# Designing a minibinder for a bacterial PBP domain-containing protein

The target is a PBP domain-containing protein from bacteria.

Target sequence: MRVLLLTSGLLWATFGEAAELLVVASPQVPVEKISVKQLADIYALKKTQWSNAVPIVPVNREASSDERGRFSEAVFSMSAQELAELWNKLRFEGKSPPLTQISDHAVVGFVRSVPGAIGYISADQAPTGVKILLRLQ

Starting minibinder: MSIEELREEVLRLIRRLRELAVRLNDPDLRKFAEQLAEQYRAAGESGNPEAAYRWLYRIAKVVAAAFEELAEEAEEEDQ

Co-folded model of the target and the binder:
Amino acid sequence: MRVLLLTSGLLWATFGEAAELLVVASPQVPVEKISVKQLADIYALKKTQWSNAVPIVPVNREASSDERGRFSEAVFSMSAQELAELWNKLRFEGKSPPLTQISDHAVVGFVRSVPGAIGYISADQAPTGVKILLRLQ
Amino acid sequence: MSIEELREEVLRLIRRLRELAVRLNDPDLRKFAEQLAEQYRAAGESGNPEAAYRWLYRIAKVVAAAFEELAEEAEEEDQ
Repeated sequence: MRVLLLTSGLLWATFGEAAELLVVASPQVPVEKISVKQLADIYALKKTQWSNAVPIVPVNREASSDERGRFSEAVFSMSAQELAELWNKLRFEGKSPPLTQISDHAVVGFVRSVPGAIGYISADQAPTGVKILLRLQ
Repeated sequence: MSIEELREEVLRLIRRLRELAVRLNDPDLRKFAEQLAEQYRAAGESGNPEAAYRWLYRIAKVVAAAFEELAEEAEEEDQ
């Protein structure tokens, strides 16, 4: 019997590449790309306006979604639960957690419609009518 | 704007978003409006209620304006 354990190690290495996250934004957002650091500041509610003074409207996927879990790990190195606890702490400062959309379709529709909106989706193809600011993993 | 005025404006905008969700037959917008209503009810118990109402007002105002525009476009297309 031949031992083929080499592939199990490689499978671990590729775990994070199962689905790409696209960070999408309203066409009115005045930048074409952002860094992971800028994205973290937006979702930690530290940055609240774009450079053109349009309010930033971040949206989440629902707490149980794979997309939110992947986003939390990629942007904050946190579980979705740990990130939810961060936002709950910020509520005592008067900052509400980002509101949710329950599908990639709903995220794209909201972001397309609302100036200054930003969200994330797990799509293989670029959506239409929105900007892609960043690709995560 | 006073805290009382902020509270009334946020309530008005939430009611407007509910109306727009009906007009547009948009269940996702309805869920969004109900999430704002939940956060509005919690805002008075936050550590900074005035800031919480101001935060909600900022979001609700932008979203309501966007969907008002969509509702007007939809009515004109239907003639």

All structures and outcomes here come from a structural model, so they are plausible predictions that no experiment has checked.

## Round 1: Arg23 to Leu

What happens when Arg23, in the binder's first helix, becomes leucine? The substitution is predicted to be severely damaging. Arg23 has no steady contact with the target, yet with leucine the model cannot place the binder reliably. The contacts do not explain this, and the starting design remains the template, the best design so far.

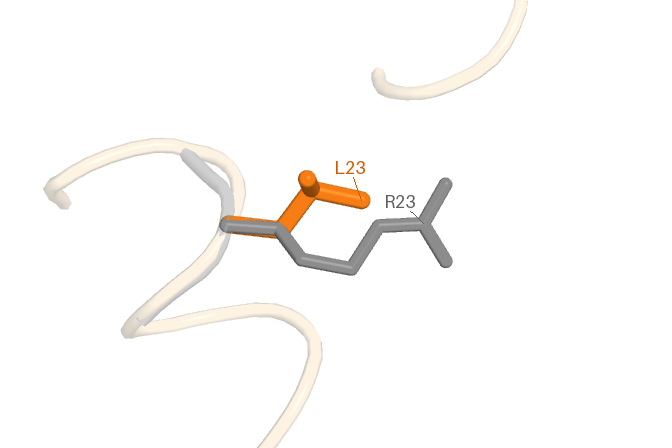
Arg23 to Leu, laid onto the earlier pose, with the old side chain gray and the new one orange; target residues, blue in these close-ups, are too distant to appear. These views use one predicted model apiece and draw its polar contacts as dashes; the description keeps to bonds found in a majority of the models.

## Round 2: Trp55 to Arg

How does arginine compare with Trp55 in the binder's third helix? It is predicted to be advantageous, and this variant becomes the template.

Tryptophan lies against the target's Leu45, Thr48, Lys95 and Ser96, while arginine keeps only Leu45. The binder's Gly47 gains a backbone hydrogen bond with target Arg91, its Gln39 loses a hydrogen bond to target Ser96, and its Arg58 leaves target Pro55. A long, flexible side chain may reach Leu45 while letting the binder settle better than a rigid ring does.

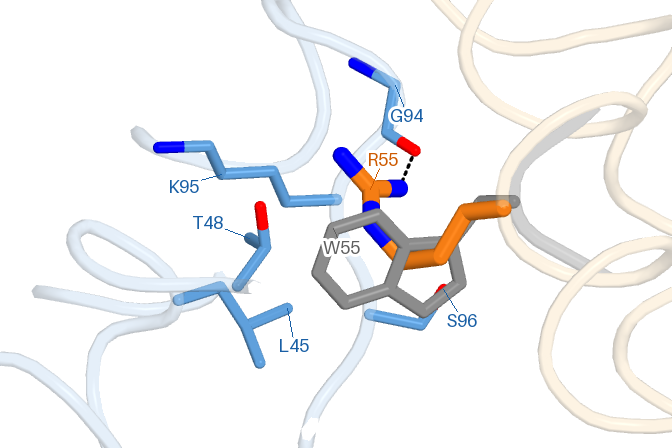
Trp55 to Arg, with target Leu45, Thr48, Gly94, Lys95 and Ser96.

## Round 3: Ala42 to Phe

Does it matter if Ala42, in the second helix, grows into phenylalanine? The change is predicted to be tolerated, with no clear gain. Neither residue touches the target steadily, so the ring presumably has nothing there to bury itself against. The template keeps alanine.

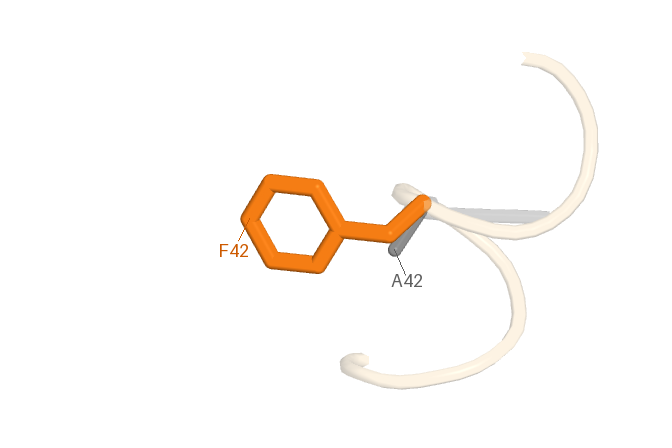
Ala42 to Phe, with no target residue near enough to draw.

## Round 4: Lys31 to Asp, Gln35 to Glu and Tyr40 to Trp

How do these substitutions in the second helix fare together? They score about level with the template and are not kept.

Asp31 gives up lysine's contact with target Ile102, and position 40 stays clear of the target. Glu35, similar in shape to glutamine, still rests on target Leu99 and Thr100 and hydrogen-bonds to Thr100, including its backbone. The binder's Arg55 gains a hydrogen bond to the backbone of target Ser96, while its Leu36, Gly47 and Phe67 lose contacts with target Leu99, Arg91 and Ser113, respectively. Gains and losses may be cancelling.

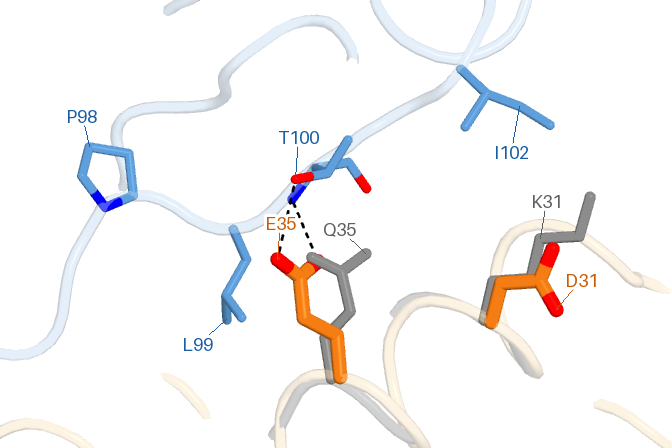
Gln35 to Glu and Lys31 to Asp, with target Pro98, Leu99, Thr100 and Ile102.

## Round 5: Val63 to Ile

What does an extra methylene do at Val63 in the third helix? The isoleucine variant is expected to be a weaker binder, so valine stays.

Valine touches both Phe110 and Val114 of the target, but isoleucine touches only Phe110. The binder's Gln35 loses a hydrogen bond to target Thr100, its Gln39 leaves target Leu99, and the Gly47 bond to target Arg91 disappears. New contacts, from binder Phe32 to target Gln101 and binder Ala52 to target Gly94, do not compensate. The larger side chain may nudge the binder out of a snug fit.

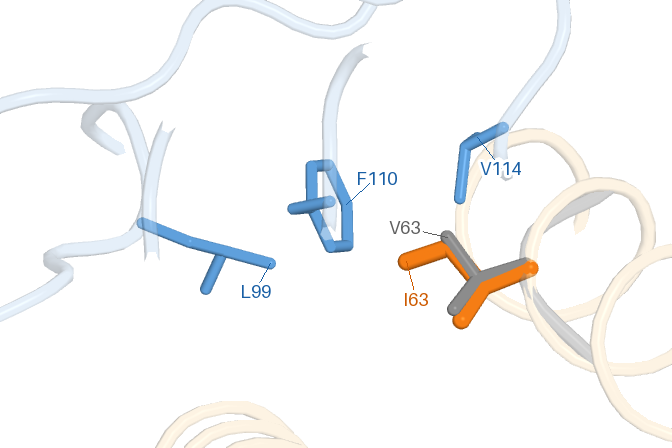
Val63 to Ile, with target Leu99, Phe110 and Val114.

## Round 6: Arg55 to Val

How does the binder respond when Arg55 becomes valine? The calculation strongly disfavors it, and arginine stays.

Valine loses target Leu45 and only grazes target Gly94 and Ser96. The binder's Gln39 and Ala52 gain hydrogen bonds to target Ser96 and Gly94, while Gly47 loses its bond to target Arg91. Both tryptophan and arginine reach Leu45, which suggests that valine is too short.

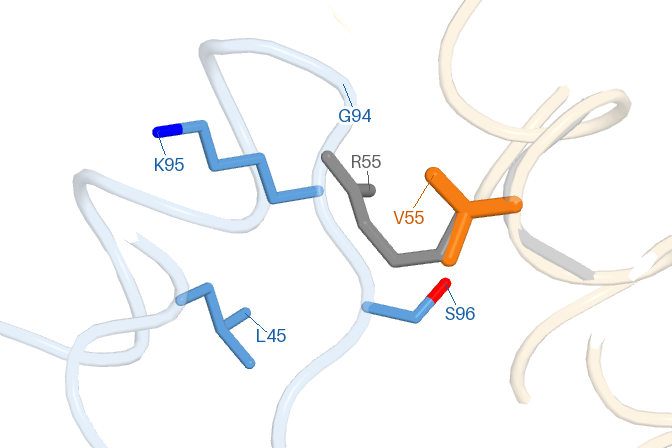
Arg55 to Val, with target Leu45, Gly94, Lys95 and Ser96.

## Round 7: Gln39 to Leu, Arg55 to Tyr and Phe67 to Gln

What follows from changing these positions across the second and third helices? The variant scores far below the template and is dropped.

No dependable binding pose emerges. Leucine's side chain cannot make Gln39's hydrogen bond to the backbone of target Pro97, tyrosine replaces the arginine that meets target Leu45, and glutamine removes the ring lying on target Ser113 and Val114. Any of these could be responsible.

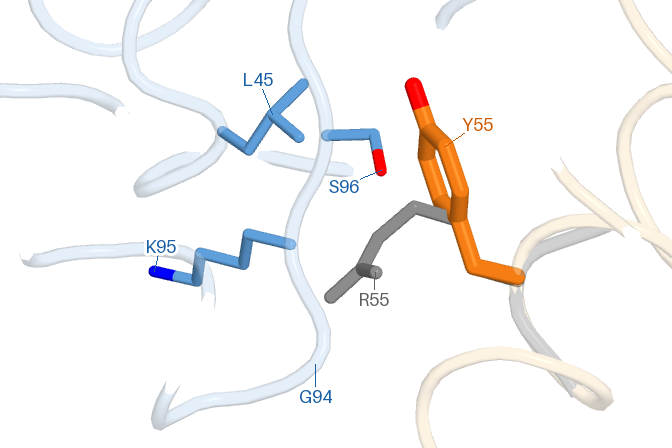
Arg55 to Tyr, laid onto the earlier pose, with target Leu45, Gly94, Lys95 and Ser96.

## Round 8: Val62 to Arg

What if Val62, in the third helix, becomes arginine? This is predicted to destabilize the complex greatly, and valine is retained.

Valine lightly brushes the target's Val57, Val114 and Pro115, whereas the arginine variant has no reliable pose. Those neighbors are nonpolar, so a bulky, charged group probably finds neither a good fit nor a partner for its charge.

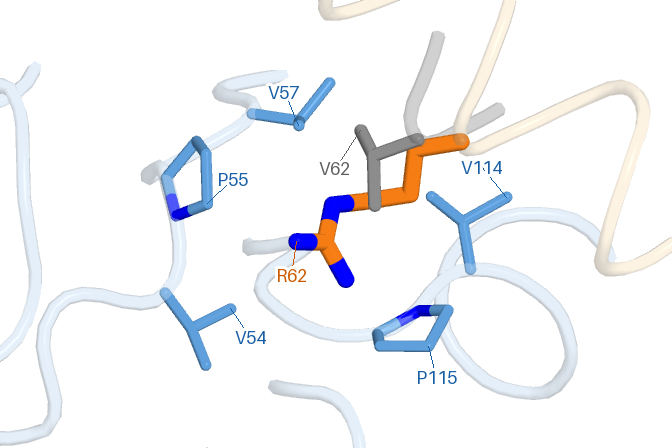
Val62 to Arg, with target Val54, Pro55, Val57, Val114 and Pro115.

## Round 9: Gln35 to Ala, Leu36 to Phe and Ala66 to Val

How does shrinking Gln35 while enlarging Leu36 and Ala66 turn out? The combination is predicted to be highly damaging and is set aside.

The model no longer settles on a placement. Alanine lacks the polar group that bonds to target Thr100, while phenylalanine and valine add bulk where the binder already touches target Leu99 and Val114. Lost hydrogen bonds and crowding are both plausible causes.

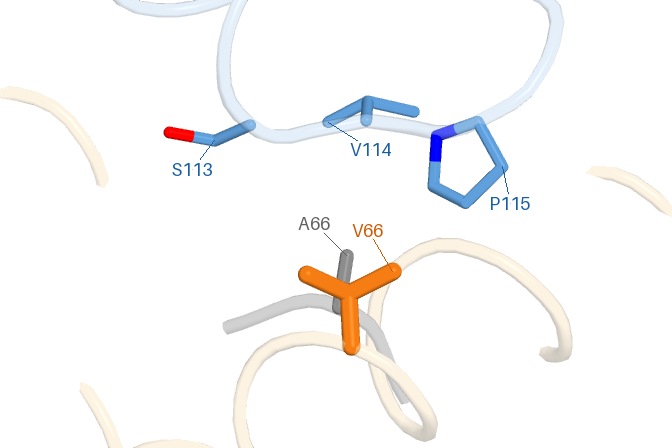
Ala66 to Val, with target Ser113, Val114 and Pro115.

## Round 10: Arg55 to Thr

What does threonine do in place of the binder's Arg55? It is expected to give a much weaker binder, so the template is unchanged.

Arginine's contact with target Leu45 gives way to an uncertain pose. Threonine is polar but shaped like valine, and their similar outcomes suggest that polarity cannot make up for a short reach.

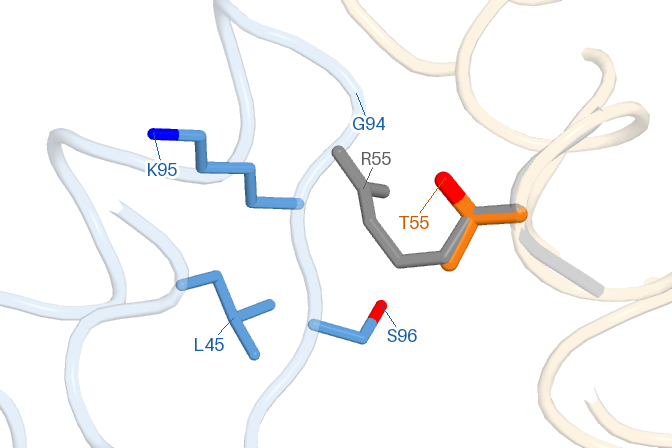
Arg55 to Thr, laid onto the earlier pose, with target Leu45, Gly94, Lys95 and Ser96.

## Round 11: Val62 to Tyr

How does an aromatic ring fare at the binder's Val62? Tyrosine scores below the template and is not adopted.

Where valine makes only glancing contact, tyrosine presses against target Pro55, Val57, Val114 and Pro115 and hydrogen-bonds to the Pro115 backbone. These richer contacts do not explain the decline. Taken with the arginine result, it hints that large side chains carry a cost here.

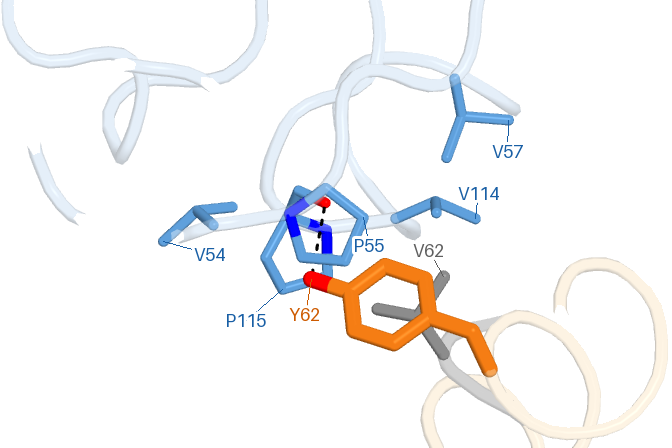
Val62 to Tyr, with target Val54, Pro55, Val57, Val114 and Pro115.

## Round 12: Asp28 to Ala, Asn48 to Asp and Lys61 to Gln

What is the joint effect of these changes in the second helix, the following loop and the third helix? The calculation heavily disfavors them, and none is kept.

Asp28 rests on target Ala106, but alanine only skims that residue and Gln101. Asp48, like asparagine, just brushes target Phe92, Glu93 and Gly94, though it brings a negative charge near Glu93. Position 61 has no steady contact either way, and the binder's Gly47 loses its bond to target Arg91. Looser packing or charge repulsion might contribute, but neither is isolated.

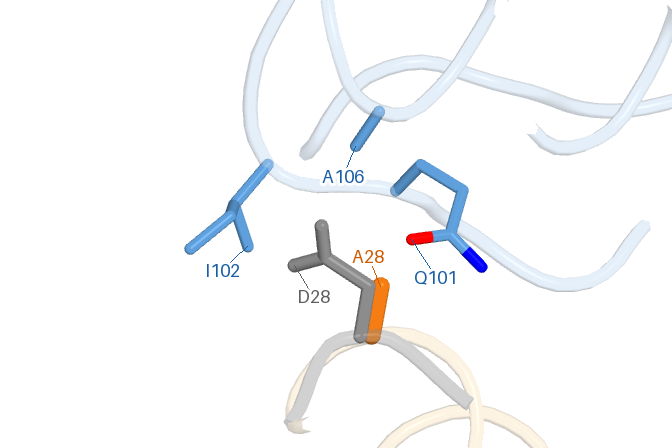
Asp28 to Ala, with target Gln101, Ile102 and Ala106.

## Round 13: Gln35 to Met

What happens when methionine replaces the binder's Gln35? The variant scores far below the template, which keeps glutamine.

Glutamine lies on target Leu99 and Thr100 and hydrogen-bonds to the latter; with methionine, the pose becomes unreliable. Methionine is about as long but hydrogen-bonds poorly. Since glutamate preserves the bonds in round 4, the polar tip is probably what matters.

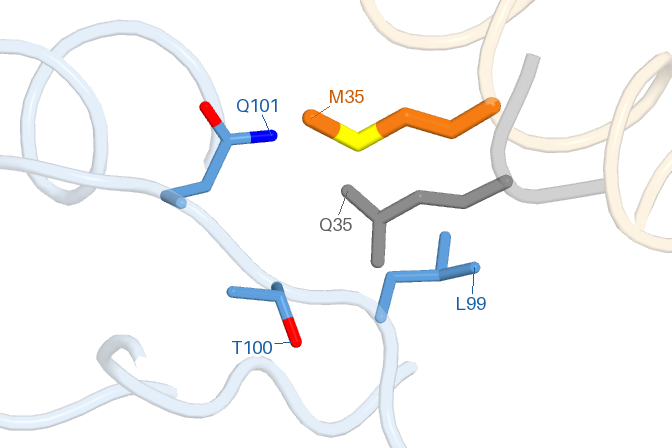
Gln35 to Met, with target Leu99, Thr100 and Gln101.

## Round 14: Asn25 to Gly

Does glycine at Asn25, in the loop after the binder's first helix, make a difference? The calculation finds it roughly neutral, and asparagine stays. Neither residue has a lasting contact with the target. The binder's Arg58 picks up a contact with target Gln49, without evident benefit.

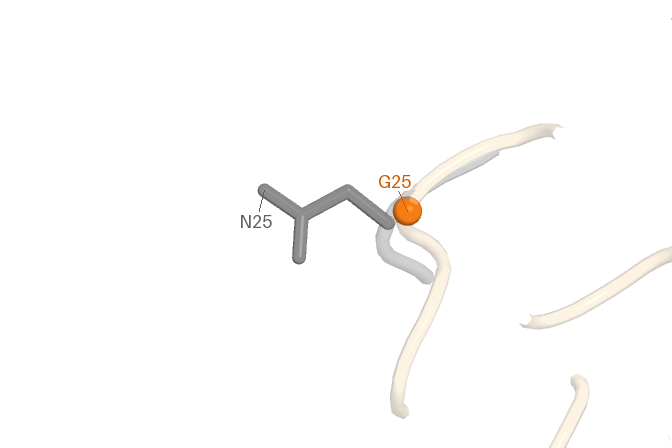
Asn25 to Gly, with no target residue close enough to show.

## Round 15: Asp28 to Arg, Gln35 to Glu and Phe67 to Thr

How does the complex respond to this set? It is predicted to be strongly destabilized, and the template stands.

The binder has no trustworthy placement. Arginine reverses the charge and adds length beside target Ala106, while threonine removes the ring covering target Ser113 and Val114. Glu35 is tolerated in the round 4 combination, so suspicion leans toward the other substitutions, without proof.

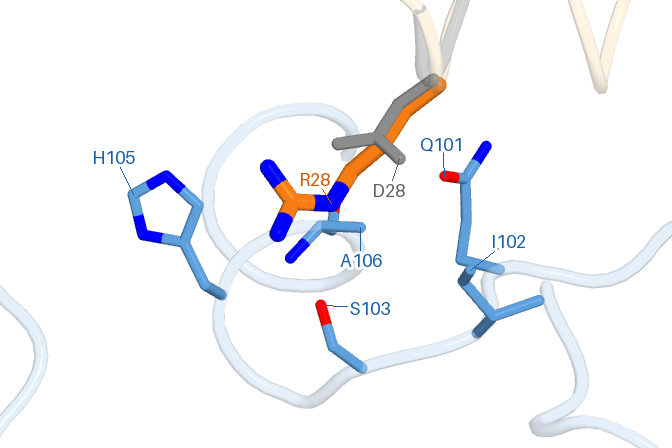
Asp28 to Arg, laid onto the earlier pose, with target Gln101, Ile102, Ser103, His105 and Ala106.

## Round 16: Asp28 to Asn, Phe32 to Tyr and Phe67 to Tyr

What comes of an amide at binder position 28 and ring hydroxyls at 32 and 67? The variant is expected to be a stronger binder, and it becomes the template with all three substitutions.

Each keeps its target partners: Asn28 meets Ala106, Tyr32 meets Leu99 and Phe110, and Tyr67 meets Ser113 and Val114. The binder's Ile59 also gains contact with target Val57. Preserving shape while adjusting charge and polarity may refine the fit, but no single substitution can take the credit.

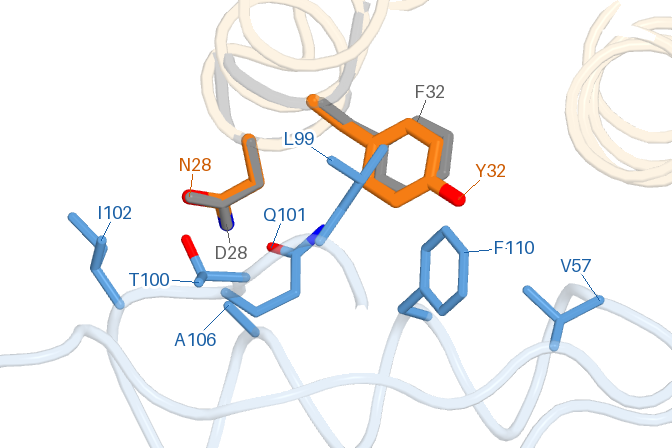
Phe32 to Tyr and Asp28 to Asn, with target Val57, Leu99, Thr100, Gln101, Ile102, Ala106 and Phe110.

## Round 17: Val63 to Ile

How does isoleucine at binder position 63 fare on this template? It is again disfavored by the calculation, and valine stays.

As before, isoleucine holds target Phe110 but loses Val114. The binder's Lys31 and Gln39 leave target Ile102 and Leu99, its Tyr32 gains target Gln101, and Gly47 switches its backbone bond from target Arg91 to Phe92. The recurring shift supports the idea of a site sized for valine.

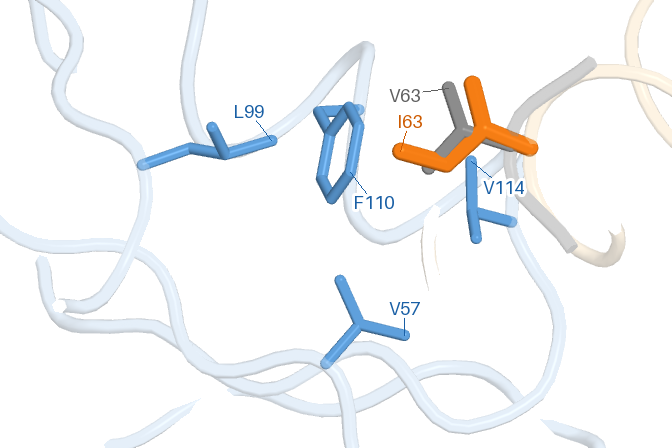
Val63 to Ile, with target Val57, Leu99, Phe110 and Val114.

## Round 18: Gln35 to Leu, Asn48 to Met and Tyr67 to Val

What happens when these binder positions all turn nonpolar? The result is predicted to be very damaging and is not carried forward.

The model finds no convincing pose. Leucine cannot supply glutamine's hydrogen bonds to target Thr100, methionine replaces an asparagine now resting on target Glu93, and valine removes the ring on target Ser113 and Val114. Round 13 suggests that the loss at position 35 could suffice, though the others may contribute.

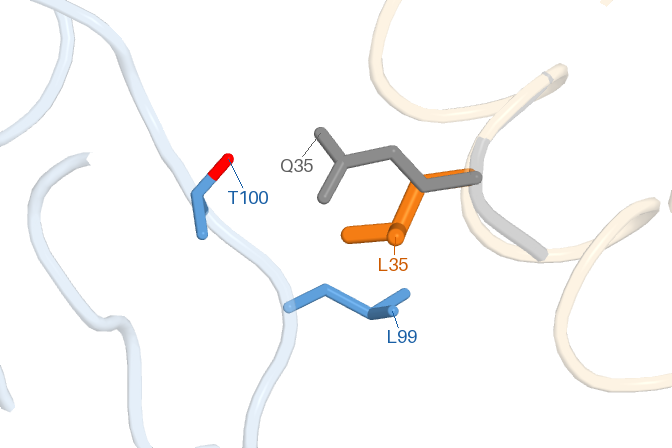
Gln35 to Leu, laid onto the earlier pose, with target Leu99 and Thr100.

## What this target wants from a binder

The best design is the template from round 16, carrying Asp28 to Asn, Phe32 to Tyr, Trp55 to Arg and Phe67 to Tyr. It scores far above the starting design, and its interface is predicted with confidence.

Final sequence: MSIEELREEVLRLIRRLRELAVRLNDPNLRKYAEQLAEQYRAAGESGNPEAAYRRLYRIAKVVAAAYEELAEEAEEEDQ

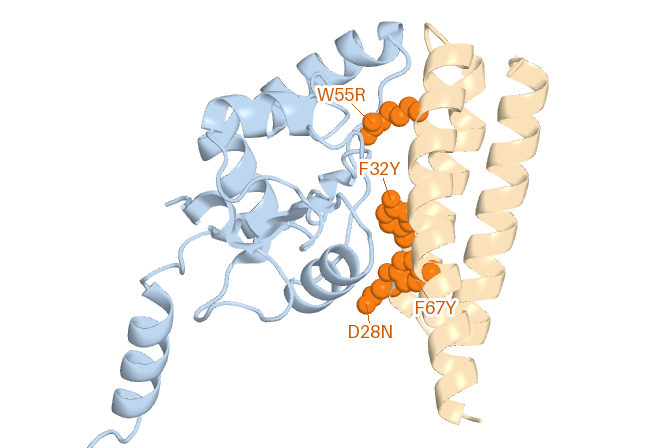
The final complex, with the target pale blue, the binder pale orange and the side chains that differ from the start as orange spheres.

Along the binder's second helix, the predictions favor a glutamine-shaped hydrogen-bonding side chain at 35 for target Thr100. The best design also has an aromatic ring at 32 on target Leu99 and Phe110, Leu36 on Leu99, Gln39 bonding to the backbone of target Pro97, and a compact polar residue at 28 beside target Ala106. These positions are changed only in combinations, so their requirements are less certain.

Along the third helix, the predictions favor a long arginine at 55 reaching target Leu45, and valines at 62 and 63 against the nonpolar patch formed by target Pro55, Phe110 and Val114. They also lean toward a ring at 67 over target Ser113 and Val114, though this too rests on combined substitutions.

The calculation disfavors short branched residues at 55, extra bulk at 62 or 63, nonpolar residues at 35 and, for reasons the contacts do not reveal, leucine at 23. It favors keeping a close fit over simply adding contacts.